The site on this target asks a binder to pack against helices whose exposed side chains are mostly polar or charged. Glutamates and lysines need water or a hydrogen-bonding partner at their tips, so much of the available nonpolar surface is in their stems and in the threonines, alanine and isoleucines between them. The target was 4957_t:CDS:1 from Glomeromycetes, possibly a single domain of it, and the binder was a 116-residue nanobody, numbered sequentially along its chain. All structures and binding outcomes here were computed, not measured.

Target sequence: MNPSTTLEFMKSCAESSAACINCAQNMRDEGCAQQCRTNAALADCAEKLIALNAPQAINVAQLTIESAKHCNEICCQHQNEHCQACSQAAKNLAESLTHYQTLIKGTH

Starting nanobody: QVQLVESGGGLVQPGGRLRLSCAASGFTSSIDIMQWYRQSPGTERELVAAIFLFGGSTDYGDSVKGRFTISRDNAKTTVYLEMNSLKPEDTATYYCSALVFGEDYWGRGTQVTVSS

Predicted starting complex, target first:
Amino acid sequence: MNPSTTLEFMKSCAESSAACINCAQNMRDEGCAQQCRTNAALADCAEKLIALNAPQAINVAQLTIESAKHCNEICCQHQNEHCQACSQAAKNLAESLTHYQTLIKGTH
Amino acid sequence: QVQLVESGGGLVQPGGRLRLSCAASGFTSSIDIMQWYRQSPGTERELVAAIFLFGGSTDYGDSVKGRFTISRDNAKTTVYLEMNSLKPEDTATYYCSALVFGEDYWGRGTQVTVSS
């Protein structure tokens, strides 16, 4: 996997983490806020493990994919700007990490 | 029983078109991505097209961009590959794959031959 592809996966993680932290700080729905904080924590961990080319990155990516799908589903129900941004970043993250898994598992 | 079944391959003249189908059955978890790969004798398997089933995004190998289109039936677990402007270089066995909860699955493949 080339360095620019690695950086794109890391960028998706960082963007989702930032958007989810911002969303959690500005929303009243505590259930959604907790999911945003969880997604941010997983995205941060995934980013670091991908950067390290760590063998654990595959498993953390799977957990992060499922978290990002859930975060997208919950946040898209809120019409405010920070929830919509978090929802979109989580959708992008889920797709990005799915692509990461296909490359790492050697399915190509 | 979990399976992926490709269909639609065949013999076609250069410049022709084909439509491949991949039917997924028996999966109990959501499919994350479905992909088409191809392999010619003596070469490595290469990615042709991918569709991310959660978000709907698509991606293509450089050699097929603008000629091939991947799509999905929204109510079903079937994906399609529309192949236009076919070239002899597109001759290969085409394989469908799916990633489901971190595990990859493969079909048996369908042959596409582009020849005069």
């Amino acid at each position: 996997m080339n360095p620019s592809t690695t950086l794109e996966f890391m960028k998706s993680c960082a963007e989702s983490s930032a958007a989810c932290i911002n969303c959690a700080q500005n929303m009243r729905d505590e259930g959604c806020a907790q999911q945003c904080r969880t997604n941010a924590a997983l995205a941060d961990c995934a980013e670091k493990l991908i950067a390290l080319n760590a063998p654990q990155a595959i498993n953390v990516a799977q957990l992060t994919i499922e978290s990002a799908k859930h975060c997208n589903e919950i946040c898209c129900q809120h019409q405010n700007e920070h929830c919509q941004a978090c929802s979109q970043a989580a959708k992008n993250l889920a797709e990005s990490l799915t692509h990461y898994q296909t490359l790492i598992k050697g399915t190509h | 029983q979990v399976q992926l079944v490709e269909s639609g391959g065949g013999l076609v003249q250069p410049g022709g078109r084909l439509r491949l189908s991949c039917a997924a059955s028996g999966f109990t978890s959501s499919i994350d991505i479905m992909q088409w790969y191809r392999q010619s004798p003596g070469t490595e398997r290469e990615l042709v097209a991918a569709i991310f089933l959660f978000g709907g995004s698509t991606d293509y190998g450089d050699s097929v961009k603008g000629r091939f289109t991947i799509s999905r039936d929204n109510a079903k677990t079937t994906v399609y590959l529309e192949m236009n402007s076919l070239k002899p270089e597109d001759t290969a066995t085409y394989y469908c794959s799916a990633l489901v909860f971190g595990e990859d699955y493969w079909g048996r493949g369908t042959q596409v031959t582009v020849s005069s």

In the starting model, the nanobody's CDR1 placed D32 in a salt bridge with target K69, though close to the like charge of E66. CDR2 lay against the helix carrying K91 and E95, CDR3 reached from Q62 to T107, and framework Y37 and W106 met the target's tail. Each candidate was built on the baseline, meaning the best design so far. Mutations are always in the nanobody.

The first candidate, F54L/L99Y/V100I/G102Q, was predicted to be strongly deleterious. In the baseline, CDR2's F54 packed against target K69, N72, K91 and A94. In CDR3, L99 lay on K105, the G102 backbone hydrogen-bonded to Q62 and K105, and V100 had no consistent contact. The candidate could not be placed reliably, so no single mutation could be blamed.

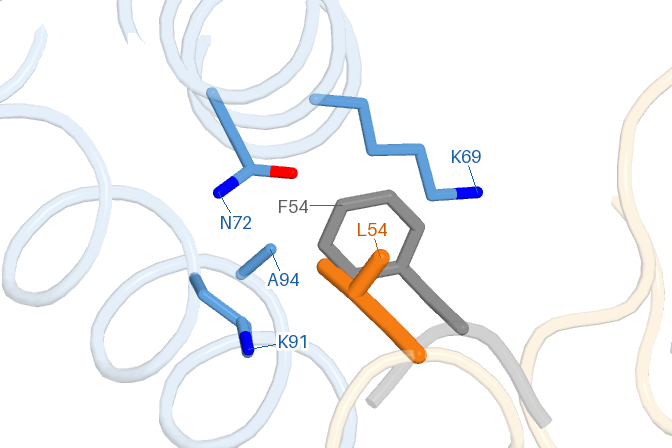
F54L near target K69, N72, K91 and A94, with the old side chain gray, the new one orange and target residues blue. Here and below, any dashes link polar atoms that lie close in one sampled model; the text goes by what most predictions agree on, which may be fewer bonds.

With F54L/G55S/F101N/D104L, the modelled interaction got weaker. CDR3's F101 had rested on target Q62 and E66, and D104 on T107, while G55 in CDR2 only grazed K91 and E95. No dependable pose emerged, but removing two aromatic rings plausibly cost packing surface.

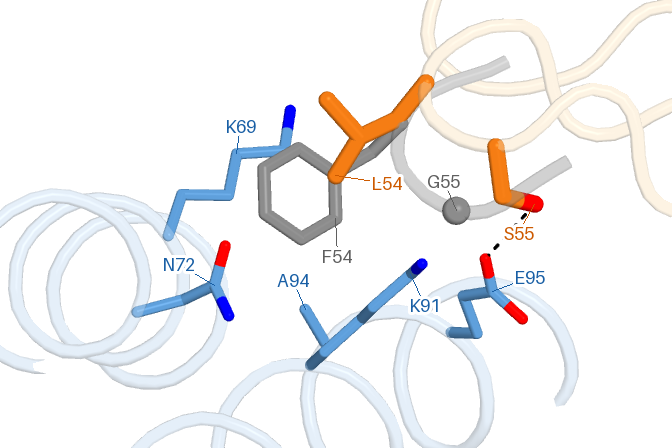
F54L and G55S with target K69, N72, K91, A94 and E95.

L99Y alone was predicted to be highly deleterious. Leucine had packed against target K105, and with tyrosine the binding position became uncertain. The larger ring may not have fitted among these particular neighbours, though the contacts did not show why.

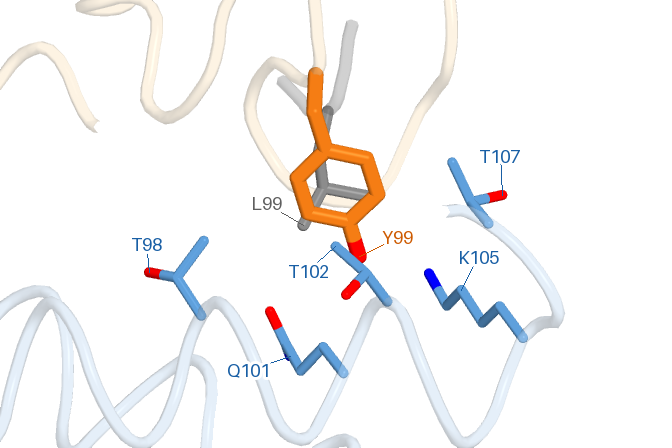
L99Y beside target T98, Q101, T102, K105 and T107.

The combination D32W/F54W/S57K/D104N made the modelled interaction much weaker. It removed the acid that paired with target K69 and put a lysine where CDR2's S57 had hydrogen-bonded to E95. A lysine might seem a natural partner for that glutamate, but it arrived with two bulky tryptophans, and there was no trustworthy pose in which to judge it.

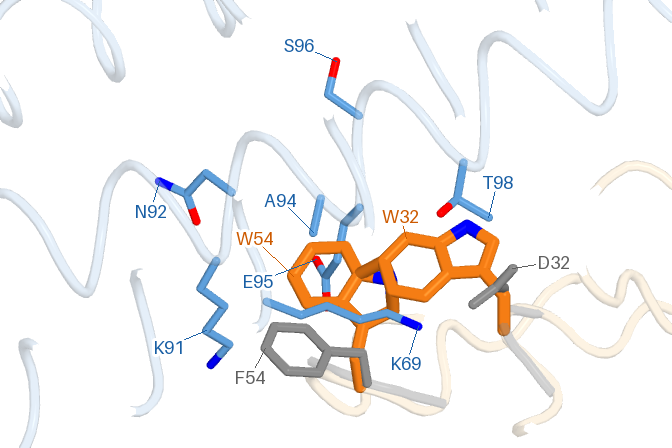
F54W and D32W laid onto the earlier design's pose, near target K69, K91, A94, E95 and T98.

F52P/G55W/S57N/F101Y was also predicted to be strongly deleterious. CDR2's F52 had covered target E95, T98 and H99. Proline took away that ring, and tryptophan replaced a flexible glycine in the same loop. Either could have distorted CDR2, but the complex was too uncertain to tell.

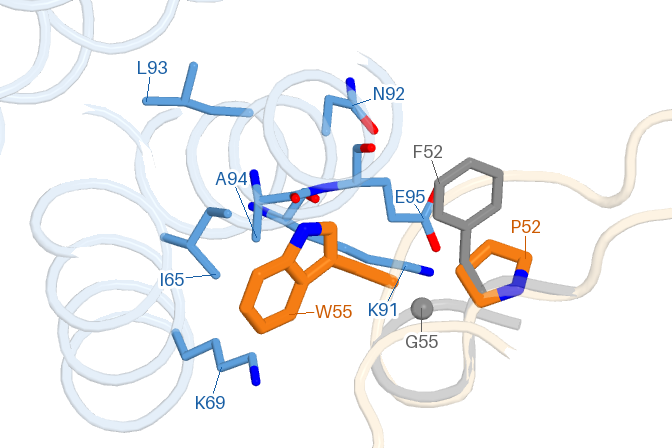
G55W and F52P laid onto the earlier design's pose, near target K69, K91, A94 and E95.

For Q35T, the modelled interaction got far weaker and no reliable pose remained. Q35, at the end of CDR1, had only brushed target T102 and H108, so its contacts did not explain the loss. It may have helped support the nanobody's own loops.

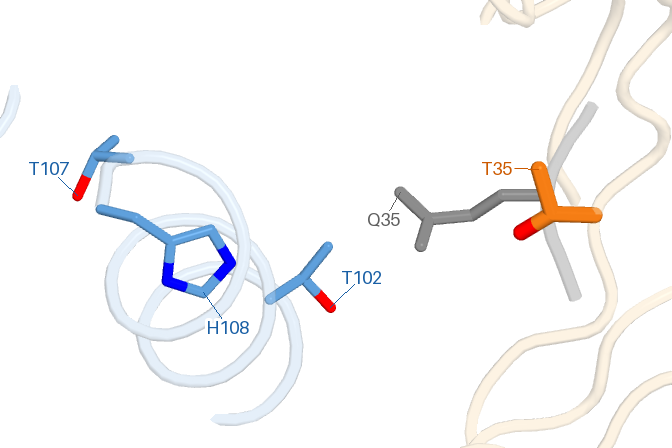
Q35T with target T102, T107 and H108.

E103K was predicted to be neutral, and the baseline was kept. The CDR3 glutamate had been at the fringe of target K105, and the lysine found no lasting partner. Tolerance of a charge reversal suggested that this side chain mostly faced solvent.

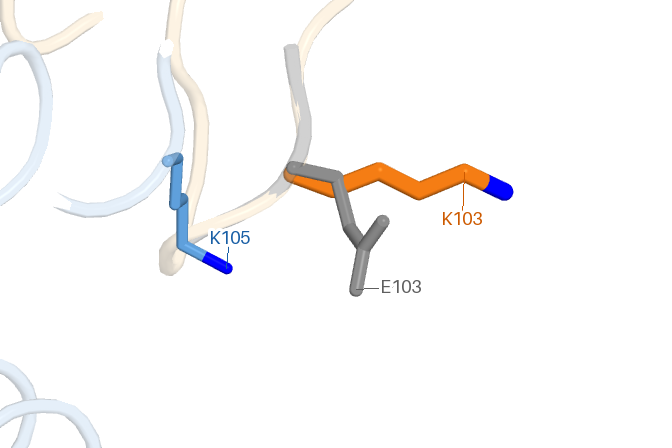
E103K and target K105.

Tested by itself, F54L left the modelled interaction much weaker. The phenylalanine had spanned two target helices, with K69 and N72 on one side and K91 and A94 on the other. Leucine is smaller and lacks a flat face for lysine stems to lie on, which may be why this candidate had no well-defined placement.

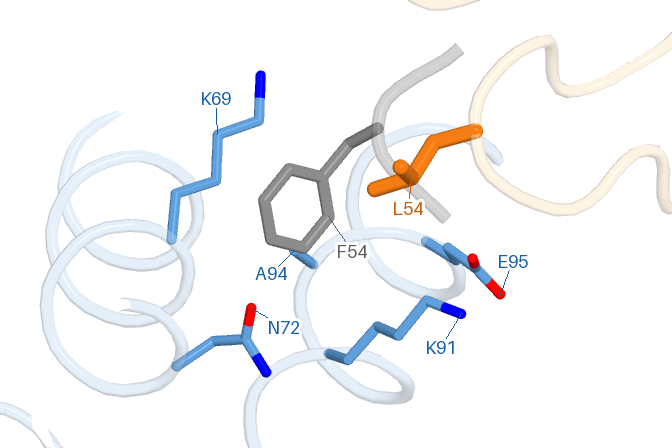
F54L among target K69, N72, K91, A94 and E95.

G56P was predicted to be severely deleterious, again without a dependable pose. G56 had hardly met target E95, so the likelier cause lay within CDR2. Glycine allows backbone angles that proline forbids, and this turn may have needed them.

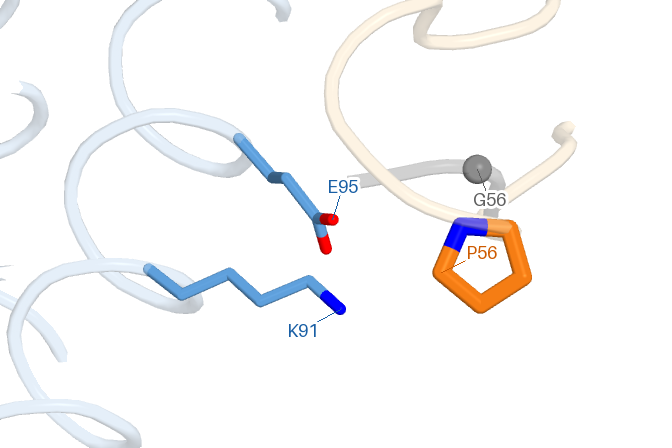
G56P near target K91 and E95.

The modelled interaction got far weaker with D32S/F54L/L99V/E103L. The candidate gave up the charge facing target K69 and shrank the side chains that packed on K91 and K105. Its pose was unresolved, and since F54L had been damaging alone, the result said little about the other mutations.

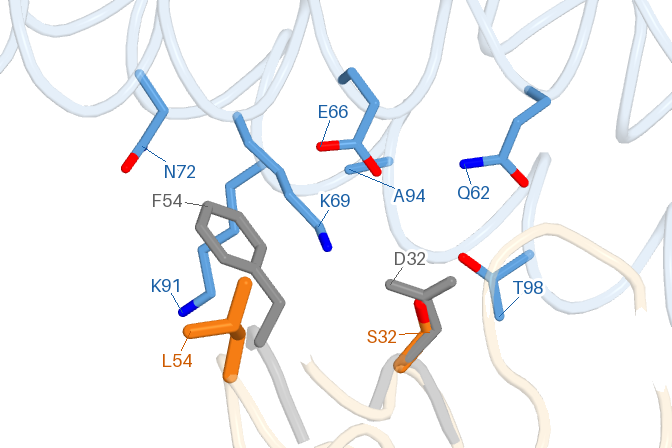
F54L and D32S laid onto the earlier design's pose, near target E66, K69, N72, K91, A94 and T98.

F52Y was predicted to be beneficial and became the new baseline. Tyrosine packed on the same target residues as phenylalanine had: E95, T98 and H99. Its hydroxyl may have suited these polar surroundings, although no hydrogen bond from it was identified. In this model, nanobody G55 made backbone hydrogen bonds to K91 and E95, while L99 sat only loosely against the target.

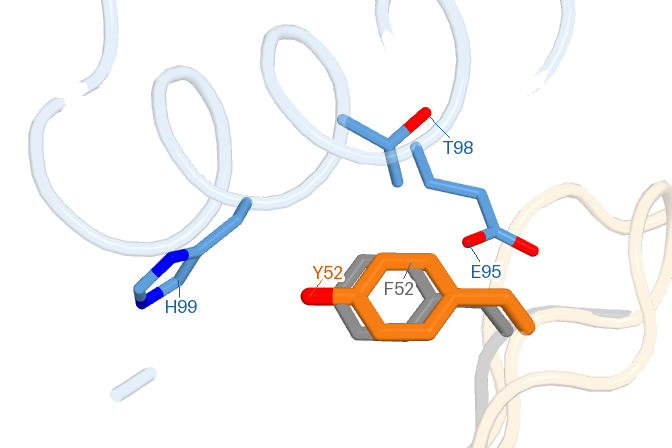
F52Y against target E95, T98 and H99.

On that baseline, Y52V/G55A/G56N/L99F was predicted to be strongly deleterious. Valine could hardly cover the patch that Y52 had occupied, and both CDR2 glycines were replaced, including the one bonded to target K91 and E95. With no credible pose, these remained possible causes only.

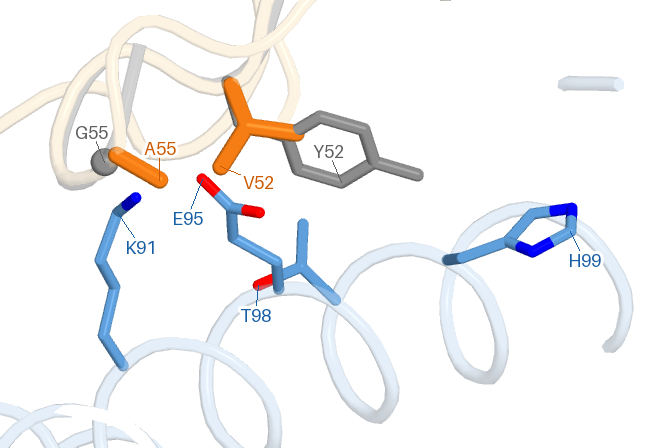
Y52V and G55A laid onto the earlier design's pose, with target K91, E95, T98 and H99.

When F54L was tried alongside the retained Y52, the modelled interaction got weaker. This time the pose could be read: leucine still packed on target K91, but no longer on K69, N72 or A94. Nanobody S30 gained a hydrogen bond to K69, D32 settled on T98 and L99 on K105, while G102 lost its backbone bond to Q62. The gains apparently did not make up for the losses.

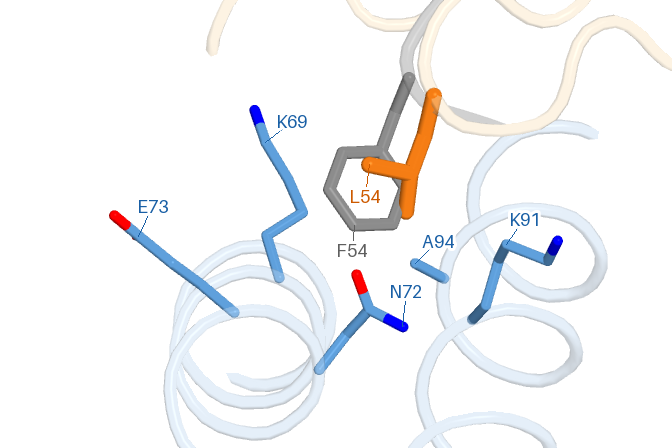
F54L with target K69, N72, E73, K91 and A94.

I33L/F54L/L99Y/G102L was predicted to be strongly beneficial, and all four mutations were carried forward. Where L99 had only skimmed target T98, Q101, T102 and K105, Y99 packed against them all and hydrogen-bonded to Q101. L102 added packing on I58 and Q101, keeping the backbone bond to K105 but not the one to Q62. L54 lay on K69 and K91. In CDR1, L33 drew back from T98 and T102, D32 packed on T98, and the S30 backbone bonded to K69.

F54L and L99Y had each been deleterious alone, so context mattered. One possibility is that L33 made room for the tyrosine, since both positions faced the same threonines, while L102 supplied a new hydrophobic anchor. This candidate could not apportion the credit.

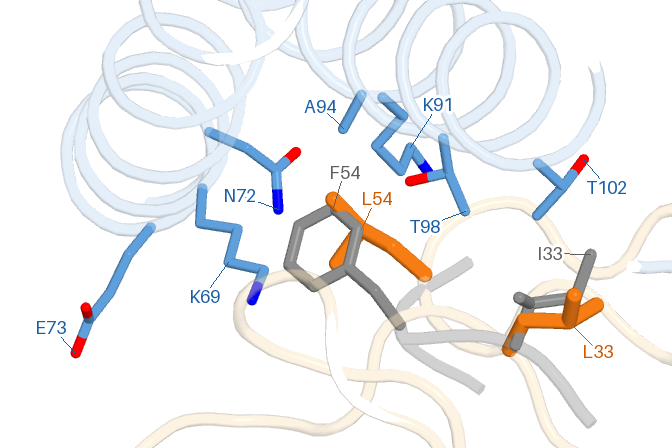
F54L and I33L with target K69, N72, K91, A94, T98 and T102.

Against the new baseline, S29H/S30E/Q35S/Y52H made the modelled interaction much weaker and left the pose uncertain. CDR1's S29 had hydrogen-bonded to target E66, and the S30 backbone to K69. The candidate replaced both small serines, brought another acid near E66, shortened Q35 and put a smaller, more polar ring at 52. Any of these could have contributed.

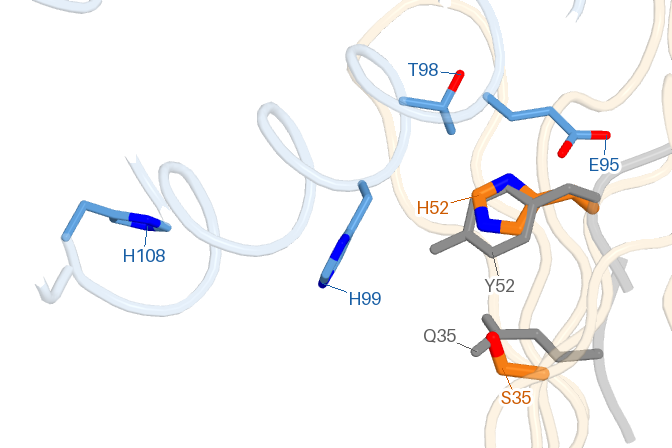
Y52H and Q35S with target E95, T98, H99 and H108.

Y99I was predicted to be highly deleterious. The tyrosine's broad packing and its hydrogen bond to target Q101 gave way to a faint touch on T102. Nanobody L33 took over from D32 on T98, and S30 made a further hydrogen bond to K69, without rescuing the result. In this setting, position 99 seemed to need tyrosine's reach and perhaps its hydroxyl, which a short, branched side chain could not offer.

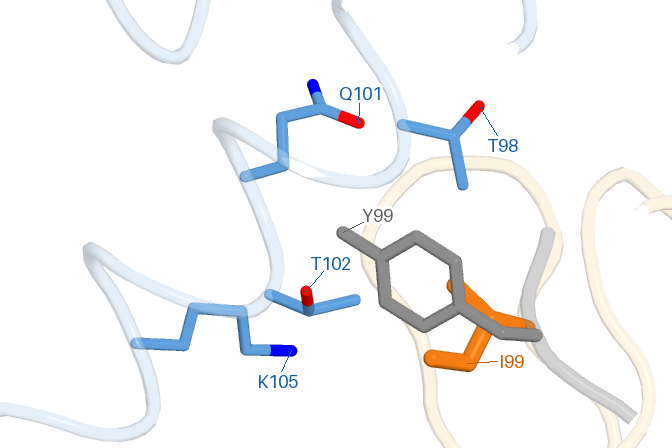
Y99I facing target T98, Q101, T102 and K105.

With Y52W/L54A/G56S/F101M, the modelled interaction got far weaker. W52 kept the packing on target E95, T98 and H99, and S56 stayed as marginal to E95 as the glycine had been. However, A54 lost leucine's packing on K69 and K91, and M101 held E66 but let go of Q62. Nanobody L102 picked up Q62, and S30 gained a hydrogen bond to K69. Reduced coverage at 54 and 101 was a reasonable explanation, though neither mutation was isolated.

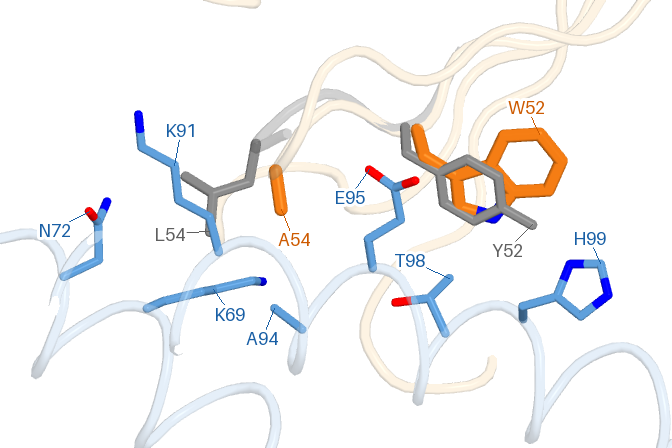
Y52W and L54A with target K69, N72, K91, A94, E95, T98 and H99.

The best design overall was the starting nanobody with I33L/F52Y/F54L/L99Y/G102L. It had a confidently modelled interface and was predicted to bind much more strongly than the start.

Final nanobody: QVQLVESGGGLVQPGGRLRLSCAASGFTSSIDLMQWYRQSPGTERELVAAIYLLGGSTDYGDSVKGRFTISRDNAKTTVYLEMNSLKPEDTATYYCSAYVFLEDYWGRGTQVTVSS

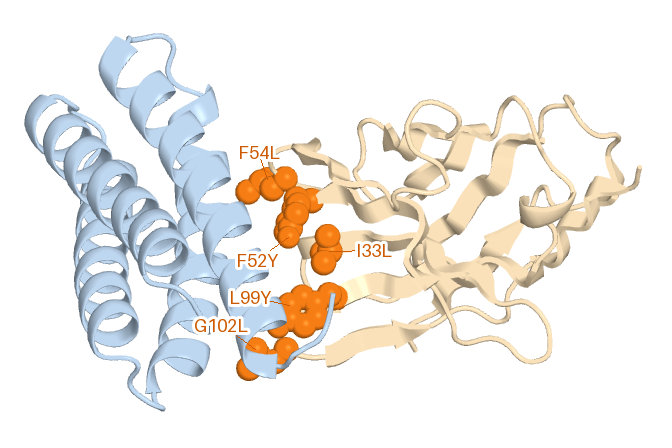
The whole final complex, with the target pale blue, the nanobody pale orange and side chains that differ from the start as orange spheres.

For this target, the predictions favored broad side chains laid across the helices, with polar groups at the edges. At nanobody position 52, tyrosine beat phenylalanine over target E95, T98 and H99. At 99, tyrosine covered T98, Q101, T102 and K105, but was favored only in the company of L33, Y52, L54 and L102. That set also put L102 on target I58, while F101 stayed on Q62 and E66. Position 54 appeared to need hydrophobic bulk between K69 and K91, with phenylalanine preferred in both direct comparisons and leucine accommodated in the final combination.

Around this packing, the best model kept nanobody D32 paired with target K69, and hydrogen bonds from S29 to E66, S30 to K69, S57 to E95 and Y37 to the H108 backbone. The charge at 103 mattered little where it was tested. The predictions argued against threonine at 35, proline at 56 and isoleucine at 99, and every candidate that replaced the CDR2 glycines or F101 fared worse, though mostly amid other changes. They also favored judging neighbouring positions together, since mutations that hurt alone were part of the best design.